# A two-helix binder on a folate-pathway enzyme

The target is 2-amino-4-hydroxy-6-hydroxymethyldihydropteridine pyrophosphokinase from Desulfobacterales, and the starting design is a 70-residue minibinder. Nothing here is measured in a lab: every structure and every effect on binding is a model's prediction.

Target sequence: MNHWAYLSIGSNMGARFENCCNGLKALCADGSVRMAAVSPFYETAPVDFQEQAWFVNAAAKIHTALAPADLFRKMQSVQTAAGRTSGGRRFGPRVLDLDIIFYEDRVMRTPELTIPHERMHKRRFVLQPICDIDPTVLHPVLGQEVKALLNRLNKEEQPIRTCSFDCSF

Starting design: PPPPLSEDEEYEEALRLQDRFLARSGEFAALAEAHAGDPDLVRHYEDLMEELEREVRRIVRERRERRARQ

Co-folded model of the target and the binder:
């Protein structure tokens, strides 16, 4: 396994922490993905729809031999198995949401995949957990470390709270 | 030599680079999809997207080297 990637994980439906934790375990189950680090988990307020439950979010650093498209398809399979509902509102309830944030220093776009994630630099719930793993990860287009990107945000507009959950691998 | 860009100016340039990459790469992806029945055209647009990736990485590397010399 000679490639590294950073993933963002989230859930706002059901047993949110368990959904994230079981999703990460499922991603690693066949040996094609190895978990290198998992961040602390956070609760994050829904910003678009007040009736939504709060999200649980974390980041994971992985190692894999899968190419970006194959990794994406595997992540989609894990989300489907967890019961993600198609056709919901953009920010509506989600059993499991997995995104590729970085895949090494790759810069690429296909109809289904954009790397680095197009909006990660605006999202505290993505940047804070990645910073907890490694604040020095460089954004390959913006040319800044994730710590610097995080410090540019207005954090009062994106409240998060730490969780005491632990996911063993 | 001209004065170095501020940290905010560097960031704004980087955002514009990202926007141009996403827009231009999206155009090539749409053209590849529109010509999905022609494998040579699909490959041509995919090659153009790969060339864009190399150019973006070159630009970012040059900006980092410029800043490191200041």
């Amino acid at each position: 396994m000679n490639h590294w990637a950073y993933l963002s994980i989230g859930s706002n439906m059901g047993a949110r922490f368990e959904n994230c934790c079981n999703g990460l375990k499922a991603l690693c189950a066949d040996g094609s993905v190895r978990m290198a680090a998992v961040s602390p988990f956070y609760e994050t307020a829904p910003v678009d729809f007040q009736e939504q439950a709060w999200f649980v979010n974390a980041a994971a650093k992985i190692h894999t031999a899968l190419a970006p498209a194959d990794l994406f398809r595997k992540m989609q399979s894990v989300q489907t198995a967890a019961g993600r509902t198609s056709g919901g509102r953009r920010f509506g309830p989600r059993v499991l949401d997995l995104d590729i944030i970085f895949y090494e220093d790759r810069v690429m776009r296909t109809p289904e995949l954009t790397i680095p994630h197009e909006r990660m630099h605006k999202r505290r719930f993505v940047l804070q957990p990645i910073c907890d793993i490694d604040p020095t990860v460089l954004h390959p287009v913006l040319g800044q470390e994730v710590k610097a990107l995080l410090n540019r945000l207005n954090k009062e507009e994106q409240p998060i709270r730490t969780c005491s959950f632990d996911c063993s691998f | 030599p001209p004065p170095p860009l501020s940290e905010d100016e560097e960031y704004e340039e980087a955002l514009r680079l990202q926007d141009r990459f996403l827009a231009r790469s999206g155009e090539f992806a749409a053209l590849a999809e529109a010509h999905a029945g022609d494998p040579d055209l699909v490959r041509h647009y995919e090659d153009l997207m790969e060339e864009l990736e190399r150019e973006v990485r070159r630009i970012v590397r040059e900006r980092r080297e410029r800043r490191a010399r200041q």

The binder's first helix runs from target Arg152, across the hydrophobic Leu142 and Val141, to the strand holding Met108 and Arg109. Its second helix also covers target Val141, and pairs charges with target Asp105 and Arg106.

Each mutant is built from and compared with the template, the best design so far.

## Along the first helix

Do phenylalanine in place of Tyr11 and aspartate in place of Leu22 weaken or strengthen the binder's grip?

Prediction: They weaken it. Phe11 still lies against target Leu149 and Arg152 but leaves Gln144. Asp22 forms a salt bridge with target Arg109, while losing leucine's backbone hydrogen bond there and its contact with Glu118. Either mutation could be responsible.

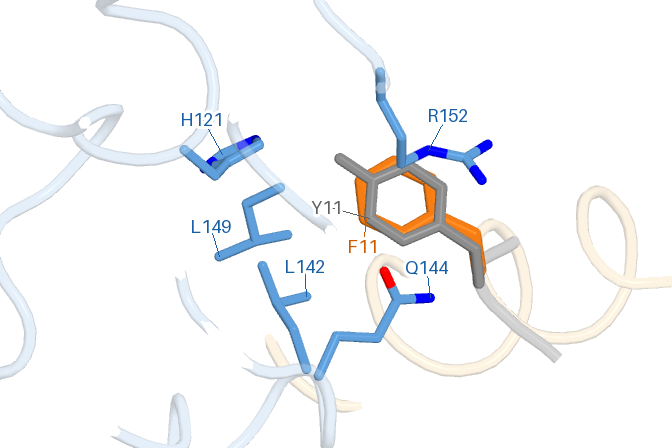
Phenylalanine in place of Tyr11 near target Gln144, Leu149 and Arg152, with the old side chain gray, the new one orange and target residues blue. Only one of the repeated predictions is pictured each time, with dashes for its possible hydrogen bonds; the text follows the consensus of the predictions, so the two can differ.

Up, down or flat: binding with only aspartate in place of Leu22?

Prediction: Down. The salt bridge to target Arg109 appears again, at the cost of the backbone hydrogen bond and the packing against Arg109 and Glu118. Binder Leu17 also slips off target Val141. An exposed charge pair probably cannot repay the loss of a larger, nonpolar side chain.

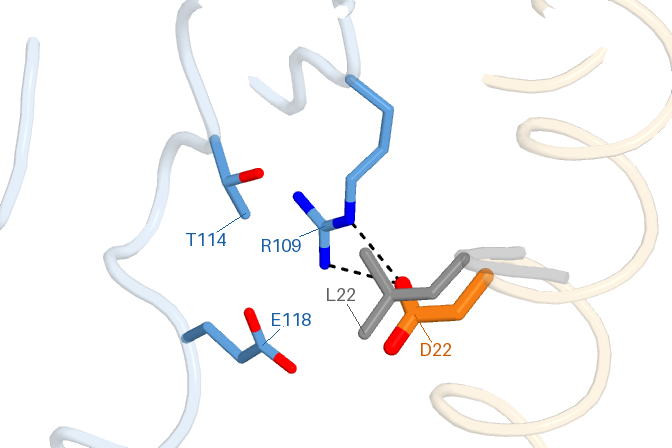
Aspartate in place of Leu22, with target Arg109, Thr114 and Glu118.

Should we expect asparagine in place of Tyr11 and tyrosine in place of Arg64 to boost binding?

Prediction: No, expect a steep decline. The model finds no reliable placement for this mutant. In the template, Tyr11 rests on target Gln144, Leu149 and Arg152, while Arg64 only grazes Leu138. A small polar amide may be a poor substitute for that broad ring.

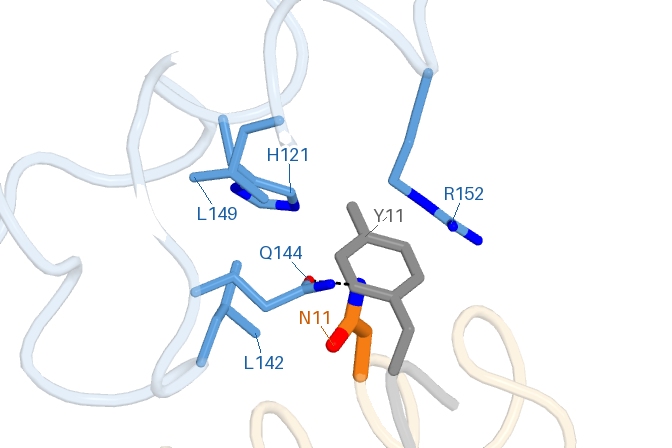
Asparagine in place of Tyr11, with target Gln144, Leu149 and Arg152.

Do valine in place of Ala14 and glutamate in place of Gln18 strengthen binding?

Prediction: No, binding gets much weaker, and the binder's position becomes uncertain. Ala14 sits against target Leu142, and Gln18 against Val141. Valine might crowd the first contact, or glutamate might put a charge too close to a hydrophobic surface.

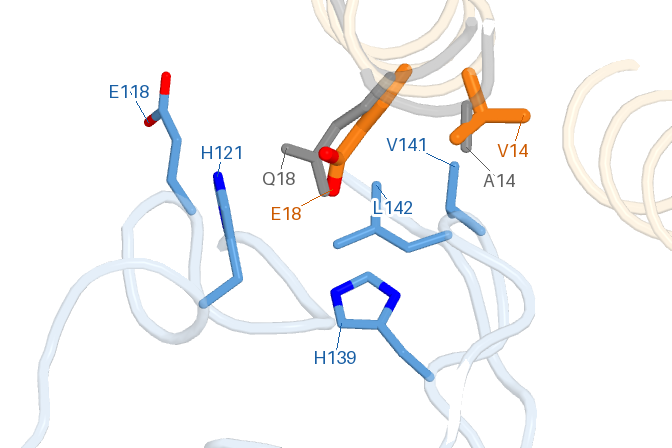
Valine in place of Ala14 and glutamate in place of Gln18, near target Val141 and Leu142.

## The edge near target Arg152 and the second helix

What do tryptophan in place of Glu7 and tyrosine in place of Arg64 do to the grip?

Prediction: They weaken it. Trp7 leans on target Gln144 but gives up Glu7's backbone hydrogen bond to Arg152, and Tyr64 finds no lasting partner. Binder Leu22 also loses its hydrogen bond to target Arg109. The added aromatic bulk seems to buy little.

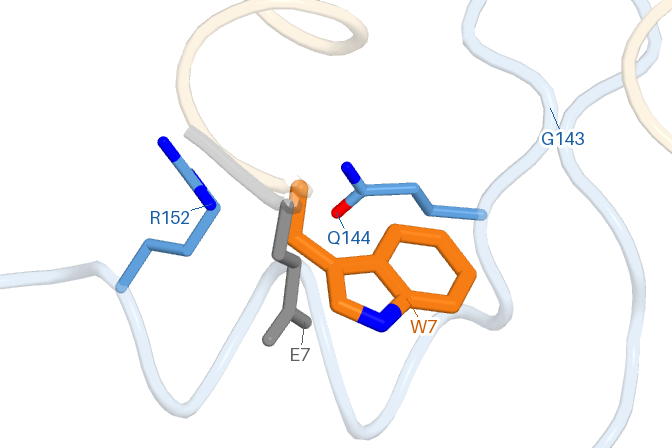
Tryptophan in place of Glu7, with target Gly143, Gln144 and Arg152.

Is binding up, down or flat with tryptophan in place of Val56 and methionine in place of Val60?

Prediction: Far down, with no trustworthy complex. The two valines, a helical turn apart, both press on target Val141. Larger side chains plausibly hold the helix away from that loop, though the pair hides which mutation matters more.

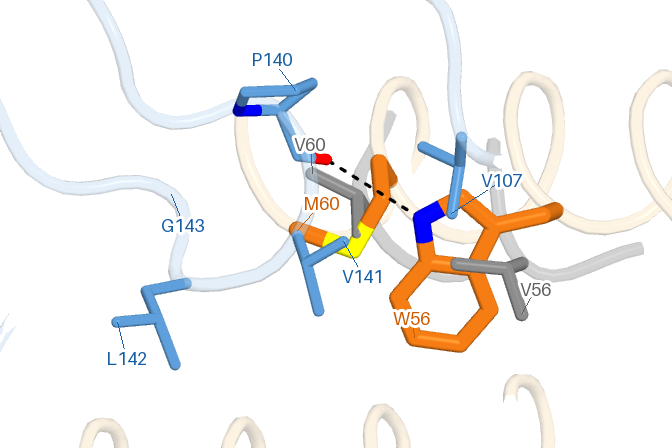
Tryptophan in place of Val56 and methionine in place of Val60, around target Pro140, Val141 and Leu142.

Is a boost likely from aspartate in place of Glu53 and leucine in place of Val60?

Prediction: No, expect a large decline. The model cannot settle on an arrangement. Glu53 makes a salt bridge with target Arg106, packs against Val107 and hydrogen-bonds to its backbone. Aspartate keeps the charge but may fall one carbon short, while leucine again adds bulk over target Val141.

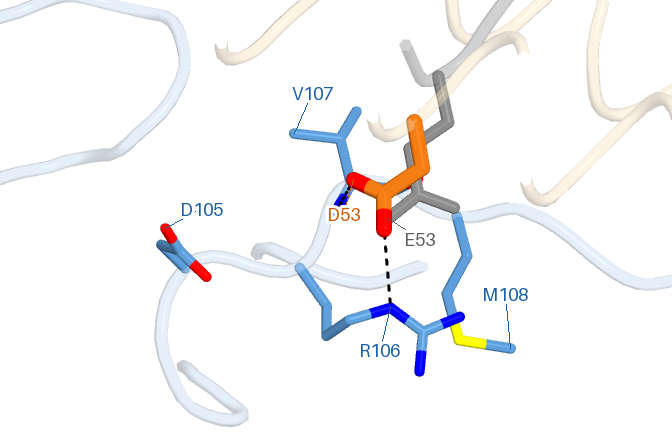
Aspartate in place of Glu53, with target Asp105, Arg106 and Val107.

## Facing target His121 and Leu142

Do aspartate in place of Glu7 and proline in place of Leu15 strengthen binding?

Prediction: No, it gets much weaker, and no convincing bound structure emerges. In the template, Glu7 hydrogen-bonds to target Arg152, and Leu15 nestles against His121 and Leu142. Proline is the natural suspect, since it lacks the backbone NH a helix needs, but it is not tested alone.

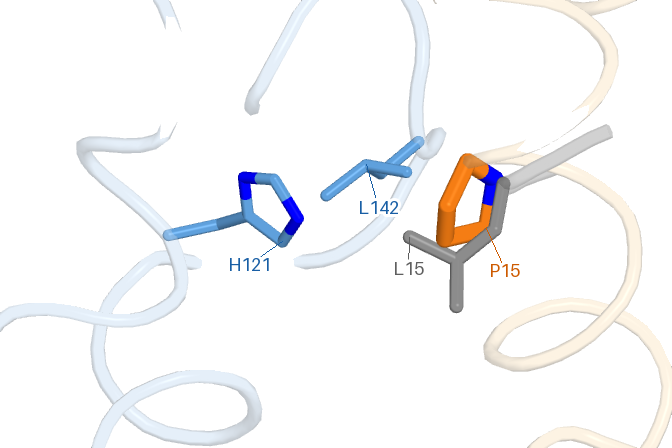
Proline in place of Leu15, beside target His121 and Leu142.

Does methionine in place of Leu15 loosen or tighten the grip?

Prediction: It loosens it. Met15 touches the same target residues, His121 and Leu142, so the contacts do not explain the drop. Perhaps branched leucine fits better than a more flexible chain.

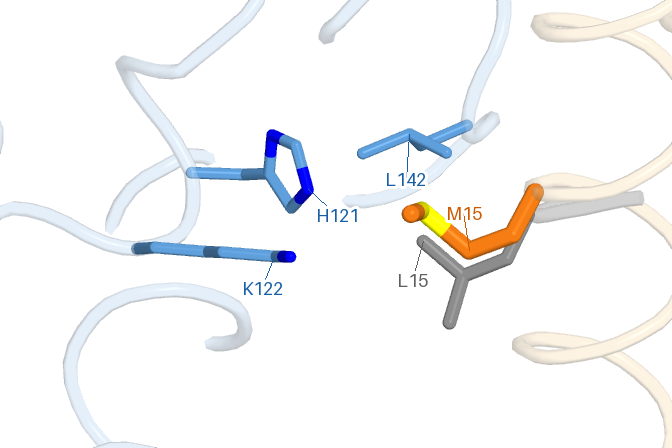
Methionine in place of Leu15, with target His121, Lys122 and Leu142.

## Along the strand at target Arg109

Up, down or flat: binding with asparagine in place of Phe21 and lysine in place of Leu22?

Prediction: Down. Phe21 covers target Val107 and Met108, whereas Asn21 only brushes Val107. Lys22 keeps the packing on target Arg109 and Glu118 and adds a salt bridge to Glu118, but loses the backbone hydrogen bond. Once more, a new charge pair at position 22 comes without a predicted gain.

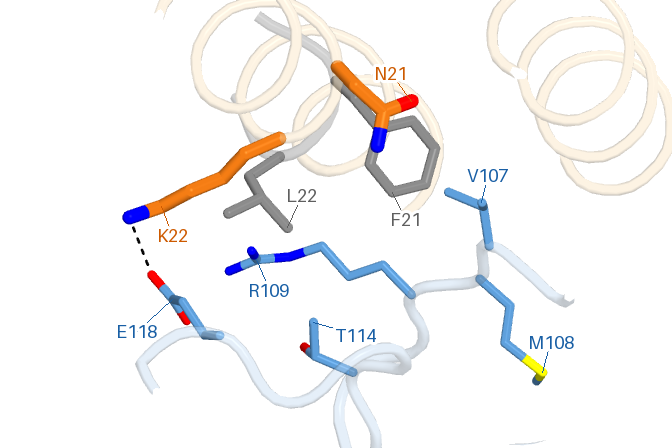
Asparagine in place of Phe21 and lysine in place of Leu22, with target Val107, Met108, Arg109 and Glu118.

Should we expect glutamate in place of Arg20 and methionine in place of Leu22 to boost binding?

Prediction: Yes, a boost is likely. Neither residue at position 20 holds steady contact with the target. Met22 lies against target Arg109 and Thr114, giving up leucine's hydrogen bond and Glu118 contact. Binder Ser25 and Arg64 gain hydrogen bonds to the backbones of target Arg109 and Gly143, respectively. Methionine's long, uncharged chain may suit this strand, though Glu20 could help indirectly. Both mutations enter the template.

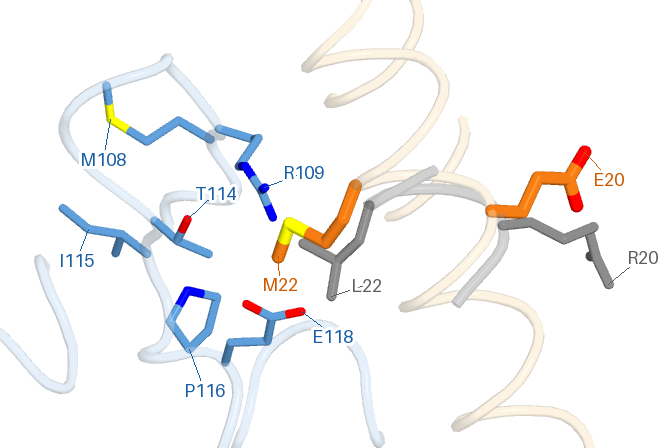
Glutamate in place of Arg20 and methionine in place of Leu22, near target Arg109, Thr114 and Glu118.

Do phenylalanine in place of Tyr11 and leucine in place of Ser25 strengthen binding?

Prediction: Yes, they strengthen it. Phe11 keeps tyrosine's contacts with target Gln144, Leu149 and Arg152, suggesting the hydroxyl is dispensable. Leu25 trades serine's hydrogen bond for nonpolar packing on target Val107 and Met108, which binder Phe21 now leaves. Binder Gln18 gains a hydrogen bond to target His139 and contact with Leu142, while binder Leu17 lets go of target Val141. The credit cannot be divided, and both mutations carry forward.

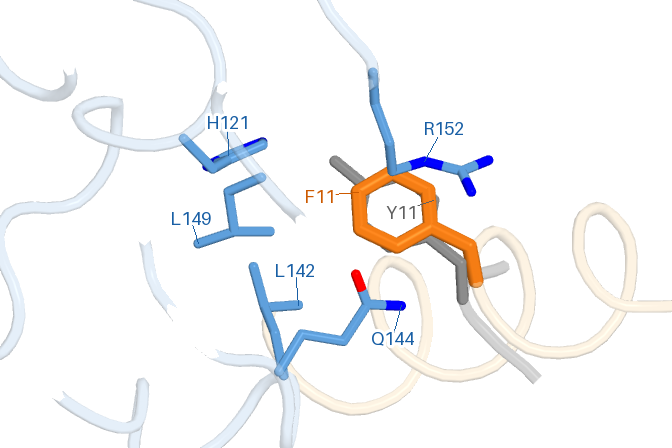
Phenylalanine in place of Tyr11, with target Leu142, Gln144, Leu149 and Arg152.

Do valine in place of Leu25 and lysine in place of Glu33 weaken or strengthen the grip?

Prediction: They weaken it greatly. Val25 touches target Arg109 instead of Val107 and Met108, and Lys33 loses glutamate's faint contact with target Pro111. Binder Gln18 parts from target His139 and Leu142, although binder Leu17, Phe21 and Met22 recover some packing. Valine may be too short to fill leucine's place.

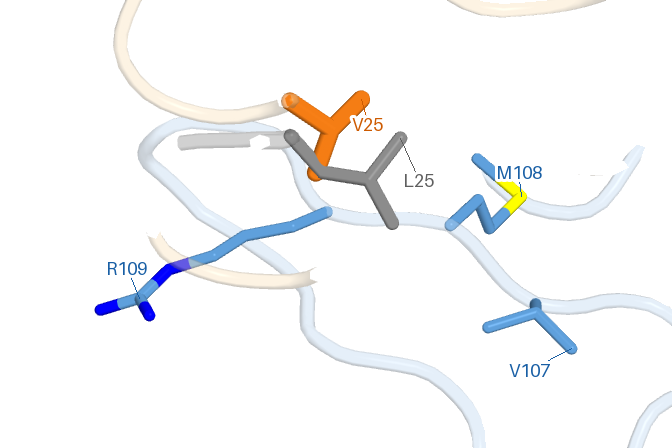
Valine in place of Leu25, with target Val107, Met108 and Arg109.

## Around the loop at target Val141

Where does binding go with isoleucine in place of both Ala14 and Glu33?

Prediction: Sharply down, with no dependable docking. Glu33 hardly reaches target Pro111, whereas Ala14 sits directly on Leu142. Both mutants with a branched residue at position 14 fare badly, hinting at tight space, though each carries a second mutation.

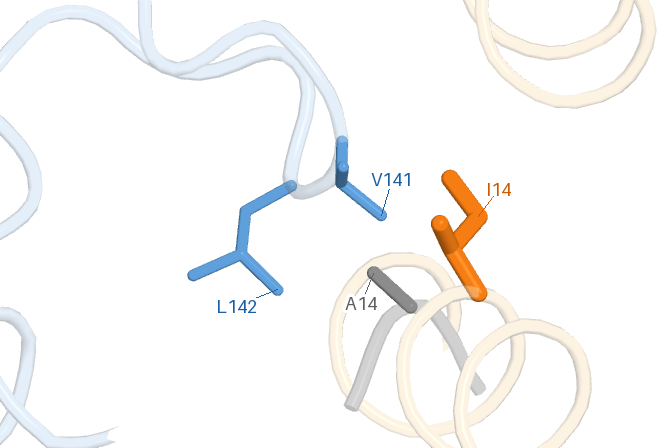
Isoleucine in place of Ala14, laid onto the template's pose beside target Val141 and Leu142.

Should we expect a boost from lysine in place of Glu7 and leucine in place of Phe11?

Prediction: No, expect a decline. Glu7 by now only skims target Arg152, and Lys7 similarly skims Gln144. Leu11 keeps target Gln144 and Arg152 but swaps Leu149 for Leu142. A ring may span this patch better, or lysine may be unwelcome near the positive Arg152.

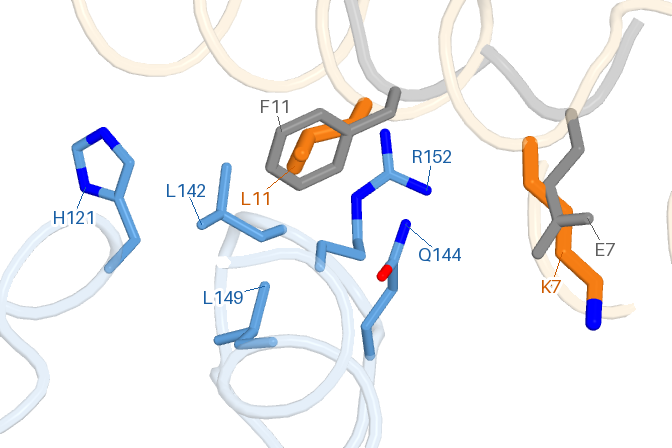
Lysine in place of Glu7 and leucine in place of Phe11, with target Leu142, Gln144, Leu149 and Arg152.

Does valine in place of Phe21 strengthen binding?

Prediction: Yes, it strengthens it. In this template Phe21 merely grazes target Val141, and Val21 only lightly touches Val107 and Val141. Binder Leu17 returns to target Val141, and binder Gln18 moves its hydrogen bond from target His139 to the backbone of Glu118. Binder Leu15 loses its packing on target His121 and Leu142. With Leu25 covering the strand, shedding an underused ring may let the helix settle differently. Val21 joins the template.

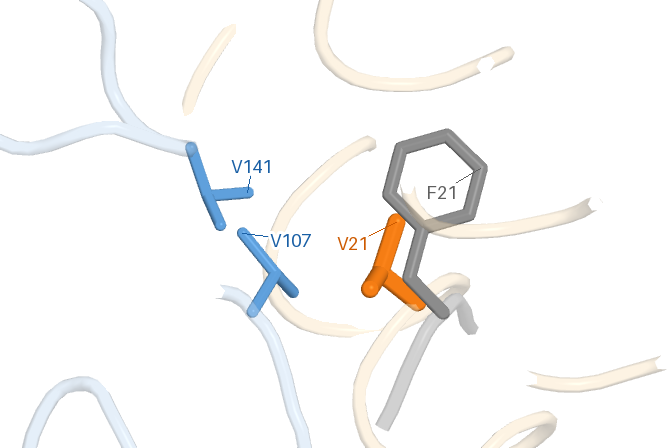
Valine in place of Phe21, with target Val107 and Val141.

## What this target wants from a binder

The best design overall carries Phe11, Glu20, Val21, Met22 and Leu25. It is predicted to bind far better than the start, with a confidently modelled interface.

Final design: PPPPLSEDEEFEEALRLQDEVMARLGEFAALAEAHAGDPDLVRHYEDLMEELEREVRRIVRERRERRARQ

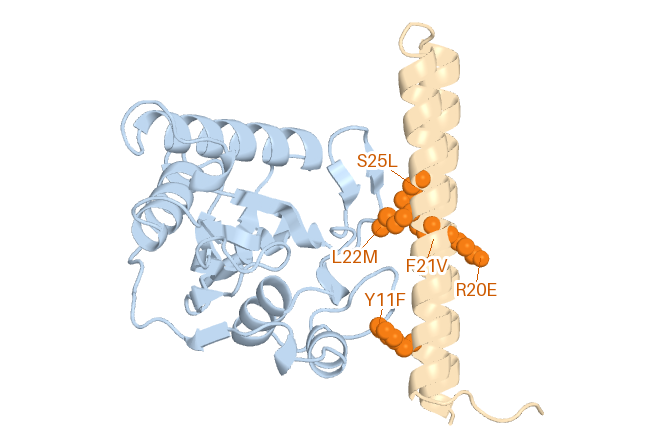
The final complex, with the target pale blue, the binder pale orange and side chains that differ from the start as orange spheres.

The predictions favor compact, nonpolar cover for target Val141 and Leu142, supplied by binder Ala14, Leu17, Val56 and Val60. They favor an aromatic ring at binder position 11, against target Leu149 and Arg152. Along the target's strands, they favor uncharged side chains with reach: Met22 on Thr114, Pro116 and Glu118, and Leu25 on Val107, Met108 and Arg109. With Leu25 present, valine at binder position 21 is preferred to phenylalanine.

Polar contacts frame this core. Binder Asp8, Glu53 and Arg57 form salt bridges with target Arg152, Arg106 and Asp105, respectively. Binder Gln18, Glu53 and Arg64 hydrogen-bond to the target's backbone.

The predictions argue against aspartate at binder position 22 and methionine at 15. Less firmly, because these mutations come in pairs, they also discourage extra bulk at 14, 56 or 60, shorter side chains at 11, 25 or 53, lysine at 22, and proline within the first helix.